Q: A phenylalanine on a helix of the target, a PEBP family protein, sits at the heart of the site covered by this 70-residue minibinder.

The target sequence is: MTLERPIAPDPYELLPTVPSFTLTSDDVQNGEPMDARHAHGSTGGENVSPQLTWSDFPAETKSFTVTCYDPDAPTGSGFWHWVLVNVPVGVTQLPSGAGGAAGTDLGGAFSVRNDYGEQGYGGAAPPPGDRPHRYVFAVHALDVDHLDLTPDASPAYVGFNLTFHTLARAVIRPTYQIKE

The starting binder is: NEEDEEERMQRFIKVVLLQTWQLLQEPLSKKELKQMYKKLRKVLDKMPEDDPYREEFEEIAKELEEKIAQ

Backbone model:
């Protein structure tokens, strides 16, 4: 089943503009379908966060936040798949699966609750037959060495904090679709 | 340039106002409310007196202050 609707705006076109930097992945590519291993277990996927590598961020950067957001989810507010905060500035890559429970402790980094209600990366689960959804992975370079948050903070509250502290952002936008 | 920076600042102001309004609908902790208030206060202290969004920011900051005082 499909729901005909306008394409949701890219979130970073709506938010205050910041400089970009380089983000690449061994696992995902801009505009291309990602492997089913990055989909949620409910879809037959393996719930594995993709590998990410970033560079060329501003010299003033003191920490990163890594997110995955689906603006195409017909929930009224999109869907936050991953919000990993307080990544130390010395960390410039995450291995495949870093969004799992065992992989989230990187020198004080932690994930807040995603829109599945769990800490960590929750894989793609677009409605079967819907058009491809964008899974917007972003690395946000911040001007503070940490955000004073707890795992219970909402993704929206993290976003509020990011608005005040983001120096630059790097984004990669794979897609995922489940055919009927 | 100055036009691009002014546009970014105005978008920042609008985005922060909308984010704060939305977050006030959530059950935020007192710690979270205080953190928000502190950041909003900094924005207000730098806003020109004639900024078209100043009155709304003052109203939302007052709402946050009242929630914190409860």
């Amino acid at each position: 089943m499909t729901l005909e609707r306008p394409i949701a705006p890219d979130p970073y076109e709506l938010l205050p503009t910041v400089p970009s930097f380089t983000l690449t992945s061994d696992d995902v590519q801009n505009g291309e379908p990602m492997d089913a291993r990055h989909a949620h277990g409910s879809t037959g996927g393996e719930n594995v966060s993709p590998q990410l590598t970033w560079s060329d961020f501003p010299a003033e950067t003191k920490s990163f936040t890594v997110t995955c957001y689906d603006p195409d989810a017909p929930t009224g507010s999109g869907f936050w798949h991953w919000v990993l905060v307080n990544v130390p500035v010395g960390v410039t890559q995450l291995p495949s699966g870093a969004g799992g429970a065992a992989g989230t402790d990187l020198g004080g980094a932690f994930s807040v609750r995603n829109d599945y209600g769990e800490q960590g990366y929750g894989g793609a689960a677009p409605p079967p037959g819907d058009r491809p959804h964008r899974y917007v992975f972003a690395v946000h370079a911040l001007d503070v060495d940490h955000l004073d948050l707890t795992p219970d903070a909402s993704p929206a509250y993290v976003g509020f904090n990011l608005t005040f502290h983001t120096l630059a952002r790097a984004v990669i936008r794979p897609t995922y679709q489940i055919k009927e | 340039n100055e036009e691009d920076e002014e546009e970014r600042m105005q978008r920042f102001i609008k985005v922060v106002l909308l984010q704060t309004w939305q977050l006030l609908q959530e059950p935020l902790s007192k710690k979270e409310l205080k953190q928000m208030y502190k950041k909003l206060r900094k924005v207000l202290d730098k806003m020109p007196e004639d900024d078209p969004y100043r009155e709304e920011f003052e109203e939302i900051a007052k709402e946050l202050e009242e929630k914190i005082a409860q």

How do they meet?

A: That phenylalanine is the target's F160, and the binder's first two helices gather around it and nearby Y157 and F164. The structures and all changes in binding here come from prediction, not measurement.

Q: The first round changes the binder's Q to S at position 19 and K to L at position 39. What happens?

A: Both original residues lie against the target's F160. Q19 also hydrogen-bonds to T163, while K39 touches F164 and hydrogen-bonds to H165. The variant is predicted to bind more weakly, so the start remains the baseline, the best design so far. L39 keeps the aromatic contacts, but S19 only grazes F160 and both hydrogen bonds vanish. Either substitution could be responsible.

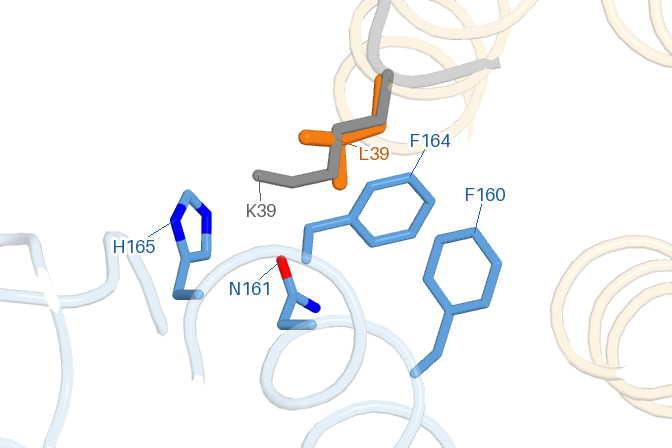
K to L at position 39, with the old side chain gray, the new one orange, and the target's F160, N161, F164 and H165 blue. Each close-up shows one of several predicted models, with close polar atoms joined by dashes; some don't hold up in repeat predictions, and the text doesn't count them.

Q: What about R to E at position 8, L to Q at position 18 and M to I at position 36?

A: In helix 1, R8 brushes the target's T17 and L18 has no lasting partner; in helix 2, M36 rests on Y157 and F160. The combination outperforms in silico and becomes the baseline. E8 hydrogen-bonds to T17's backbone and side chain, and I36 covers the same rings as methionine. The new bonds may help, though no substitution is isolated.

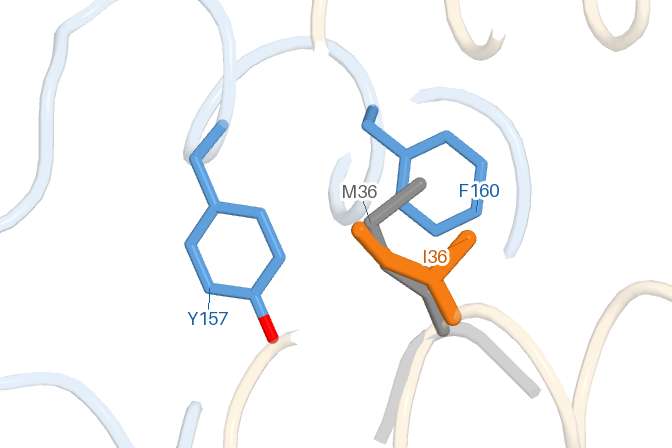
M to I at position 36, beside the target's Y157 and F160.

Q: And E to K at position 32?

A: E32, in helix 2, leans on the target's Y157. The substitution is predicted to be harmful and is dropped. Lysine still touches Y157, so the contacts don't explain it; charge reversal might.

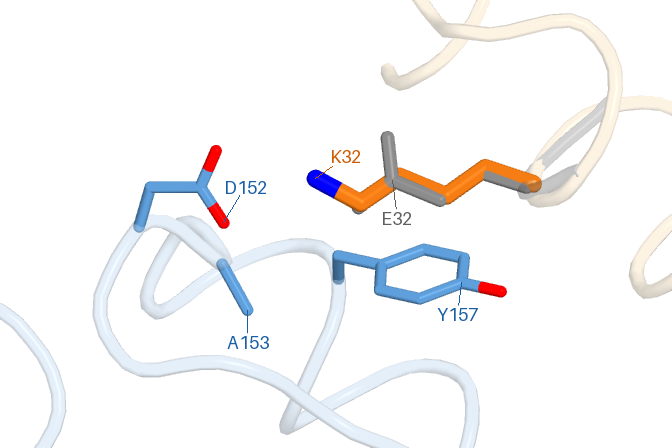
E to K at position 32, near the target's D152, A153 and Y157.

Q: How do V to L at position 15 and E to N at position 26 fare?

A: The binder's V15 nestles against the target's L15 and P16, while E26, in a loop, hydrogen-bonds to S154. The pair is predicted to bind far more weakly and is discarded. Leucine keeps valine's partners, but N26 loses steady contact and the binder's F12 leaves P16. The missing bond or crowding by leucine could be the cause.

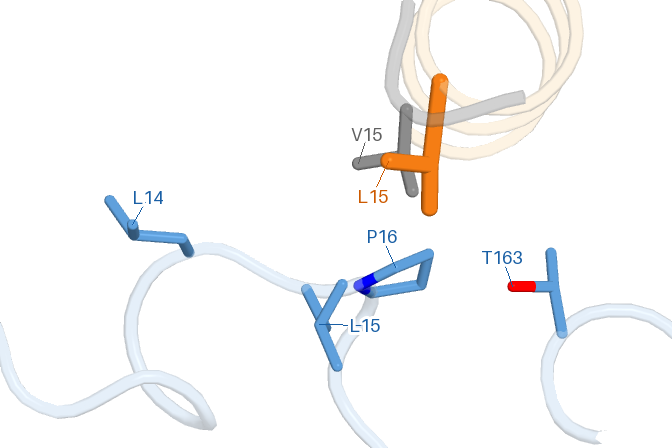
V to L at position 15, with the target's L14, L15, P16 and T163.

Q: What of R to E at position 11, E to V at position 26 and E to Q at position 32?

A: R11 lies against the target's P16, E26 bonds to S154, and E32 touches Y157. This variant underperforms greatly in silico, and the baseline stands. It cannot be placed reliably on the target, so there are no new contacts to interpret.

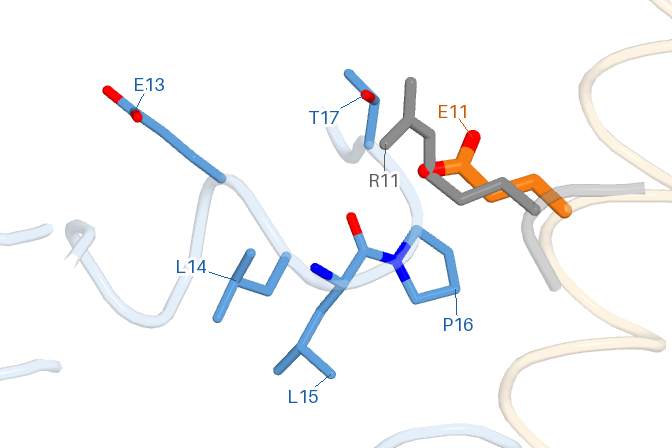
R to E at position 11, alongside target residues E13 through T17.

Q: Next come Q to K at position 22 and S to T at position 29. What follows?

A: Neither Q22, in helix 1, nor S29, in a loop, steadily engages the target. The pair is predicted to be helpful and is carried forward. K22 just skims the target's S77 and T29 stays free, too little to explain the gain.

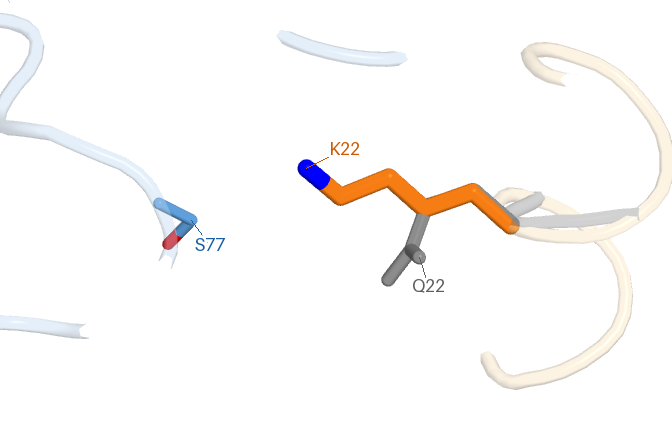
Q to K at position 22, with the target's S77.

Q: What does E to T at position 32 do?

A: E32 still rests on the target's Y157. The variant is predicted to bind more weakly, so glutamate stays. Threonine preserves that contact, as lysine does, suggesting that glutamate's charge or shape matters beyond touching the ring.

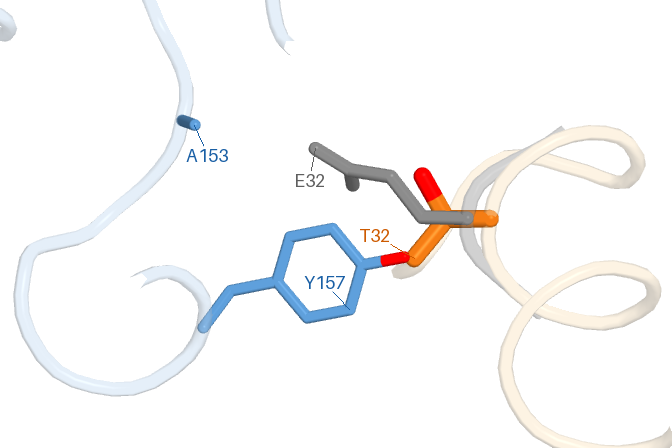
E to T at position 32, near the target's A153 and Y157.

Q: And D to H at position 50 with E to K at position 65?

A: D50, in a loop, and E65, in helix 3, have no regular target partners. The design is predicted to bind more tightly and becomes the baseline. The replacements have none either, so contacts offer no explanation. Reduced negative charge is one possibility.

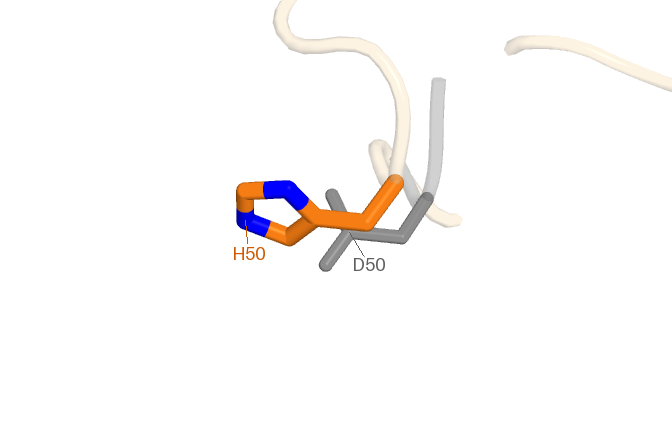
D to H at position 50, with no target residue close enough to draw.

Q: How about E to M at position 26?

A: E26 supplies the hydrogen bond to the target's S154. This substitution is predicted to be very harmful and is not kept. Methionine only brushes S154 and A156. Since nothing else is substituted, the polar bond probably matters, consistent with the rounds containing N26 and V26.

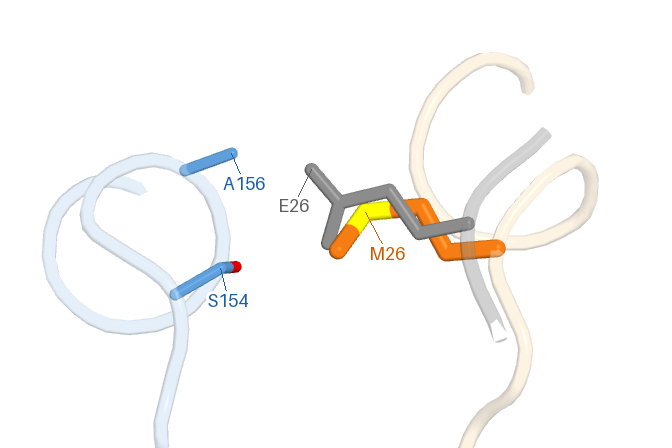
E to M at position 26, beside the target's S154 and A156.

Q: What comes of E to T at position 8 and F to V at position 12?

A: E8 bonds to the target's T17, and F12 spans P16, T163 and F164. The pair is predicted to be harmless but no improvement, leaving the baseline unchanged. T8 lets go of T17, and V12 reaches only P16. Apparently the lost contacts are dispensable, which cautions against crediting E8 for the earlier gain.

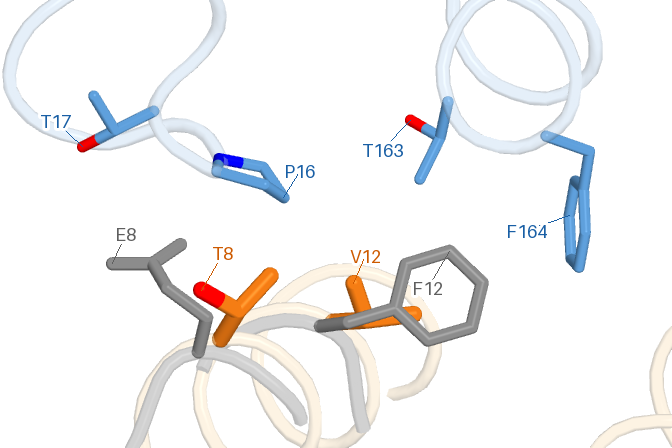
F to V at position 12 and E to T at position 8, with the target's P16, T17, T163 and F164.

Q: And Q to Y at position 19?

A: Q19 touches the target's F160 and bonds to T163. The variant performs about equally in silico, and glutamine stays. Tyrosine loses the bond but lies against A156, G159 and F160, while the binder's R11 and K22 gain contact with the target's L15 and A156, respectively. Extra packing may offset the loss.

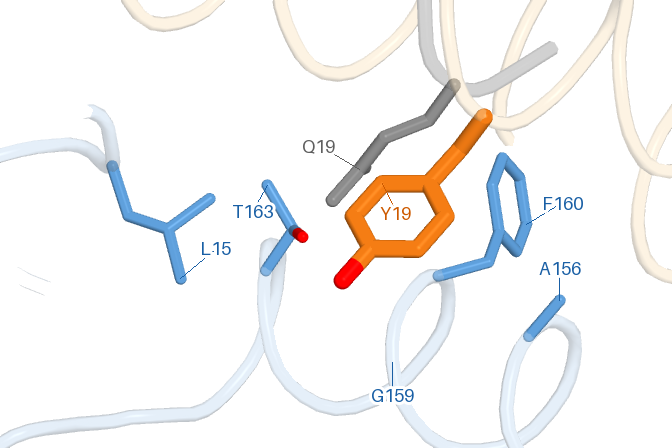
Q to Y at position 19, among the target's A156, G159, F160 and T163.

Q: Suppose a round combines E to T at position 8, Q to S at position 19 and K to W at position 31?

A: E8 bonds to the target's T17, Q19 meets F160 and T163, and K31 forms a salt bridge with D148. The combination is predicted to bind much more weakly and is set aside. T8 disengages, S19 hardly reaches F160, and W31 touches D148 without pairing with its charge. Since T8 is tolerated alongside V12, the other two substitutions are likelier causes.

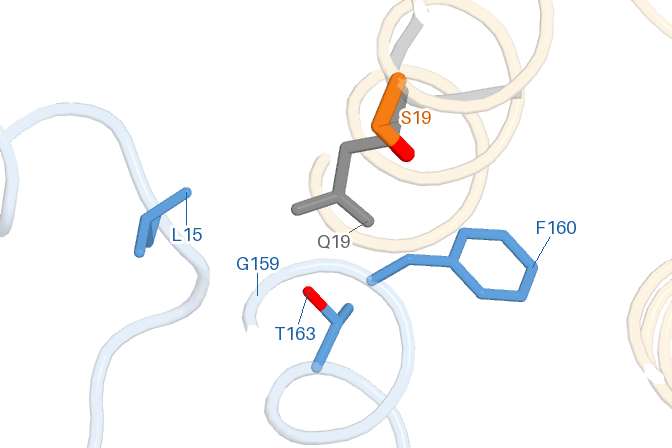
Q to S at position 19, with the target's L15, G159, F160 and T163.

Q: What happens with I to Y at position 13?

A: The binder's I13, in helix 1, makes no persistent target contact. The substitution is predicted to be helpful and joins the baseline. Tyrosine makes none either, and the binder's R11 slips off the target's P16, so the contacts leave this gain unexplained.

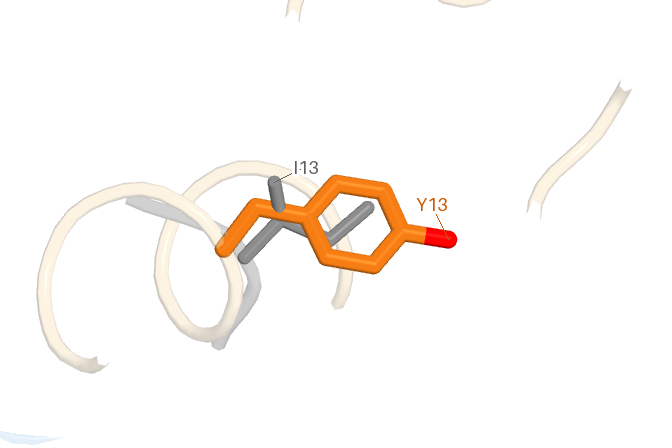
I to Y at position 13, with no target residue near enough to show.

Q: And F to N at position 12 with E to D at position 32?

A: F12 covers the target's P16, T163 and F164, and E32 meets Y157. The pair underperforms by a wide margin in silico and is dropped. N12 retains only P16, D32 still touches Y157, and the binder's E8 loses its bond to T17's side chain. V12 gives up the same packing as N12 without apparent harm, so asparagine's polarity or aspartate's shorter reach may be responsible.

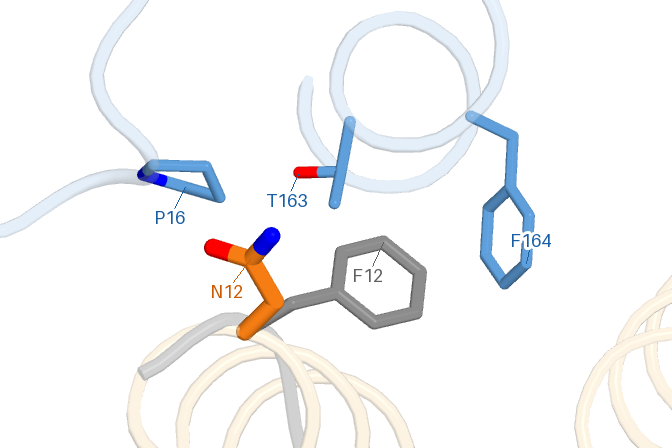
F to N at position 12, near the target's P16, T163 and F164.

Q: What about L to P at position 23?

A: L23, in helix 1, sits against the target's A156, Y157 and F160. The variant is predicted to bind far more weakly, so leucine stays. Proline loses F160, although the binder's T20 picks it up. Farther away, E8 loses the target's T17 and F12 loses T163. Proline lacks a backbone NH and probably distorts the helix.

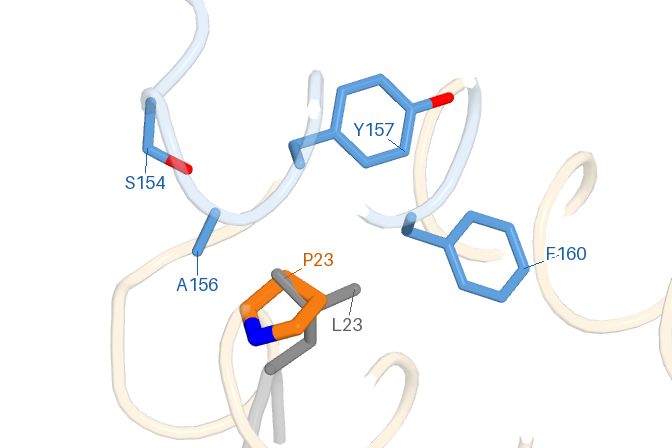
L to P at position 23, with the target's S154, A156, Y157 and F160.

Q: Which design is best overall?

A: The one carrying E8, Y13, Q18, K22, T29, I36, H50 and K65. It is predicted to bind far more tightly than the start, with a confidently modelled interface.

Its sequence is: NEEDEEEEMQRFYKVVLQQTWKLLQEPLTKKELKQIYKKLRKVLDKMPEHDPYREEFEEIAKELKEKIAQ

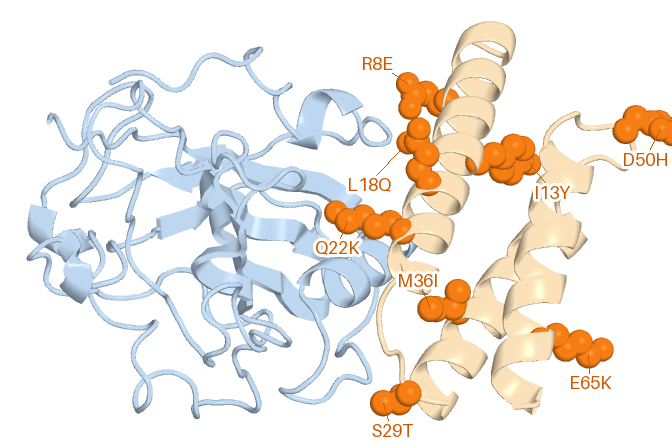
The whole final complex, with the target pale blue, the binder pale orange, and side chains that differ from the start as orange spheres.

Q: So what does this target want from a binder?

A: The predictions favor a hydrophobic center with polar anchors. The binder's L23 and I36 cover the target's Y157 and F160, V16 and V43 meet F164, and F12 and V15 rest on P16. Around them, the binder's E26 bonds to S154, K31 and Q35 to D148, and K39 to H165.

The clearest preferences are for glutamate at binder positions 26 and 32, and leucine over proline at 23. Position 19 accepts glutamine or tyrosine, and 12 seems to tolerate a smaller hydrophobic residue. Combined substitutions argue, less certainly, against serine at 19, asparagine at 12, and replacing the lysines at 31 and 39. The predictions also favor Y13 and the pairs K22 with T29 and H50 with K65, so positions without steady target contact deserve exploring while the anchors and helix 1 stay intact.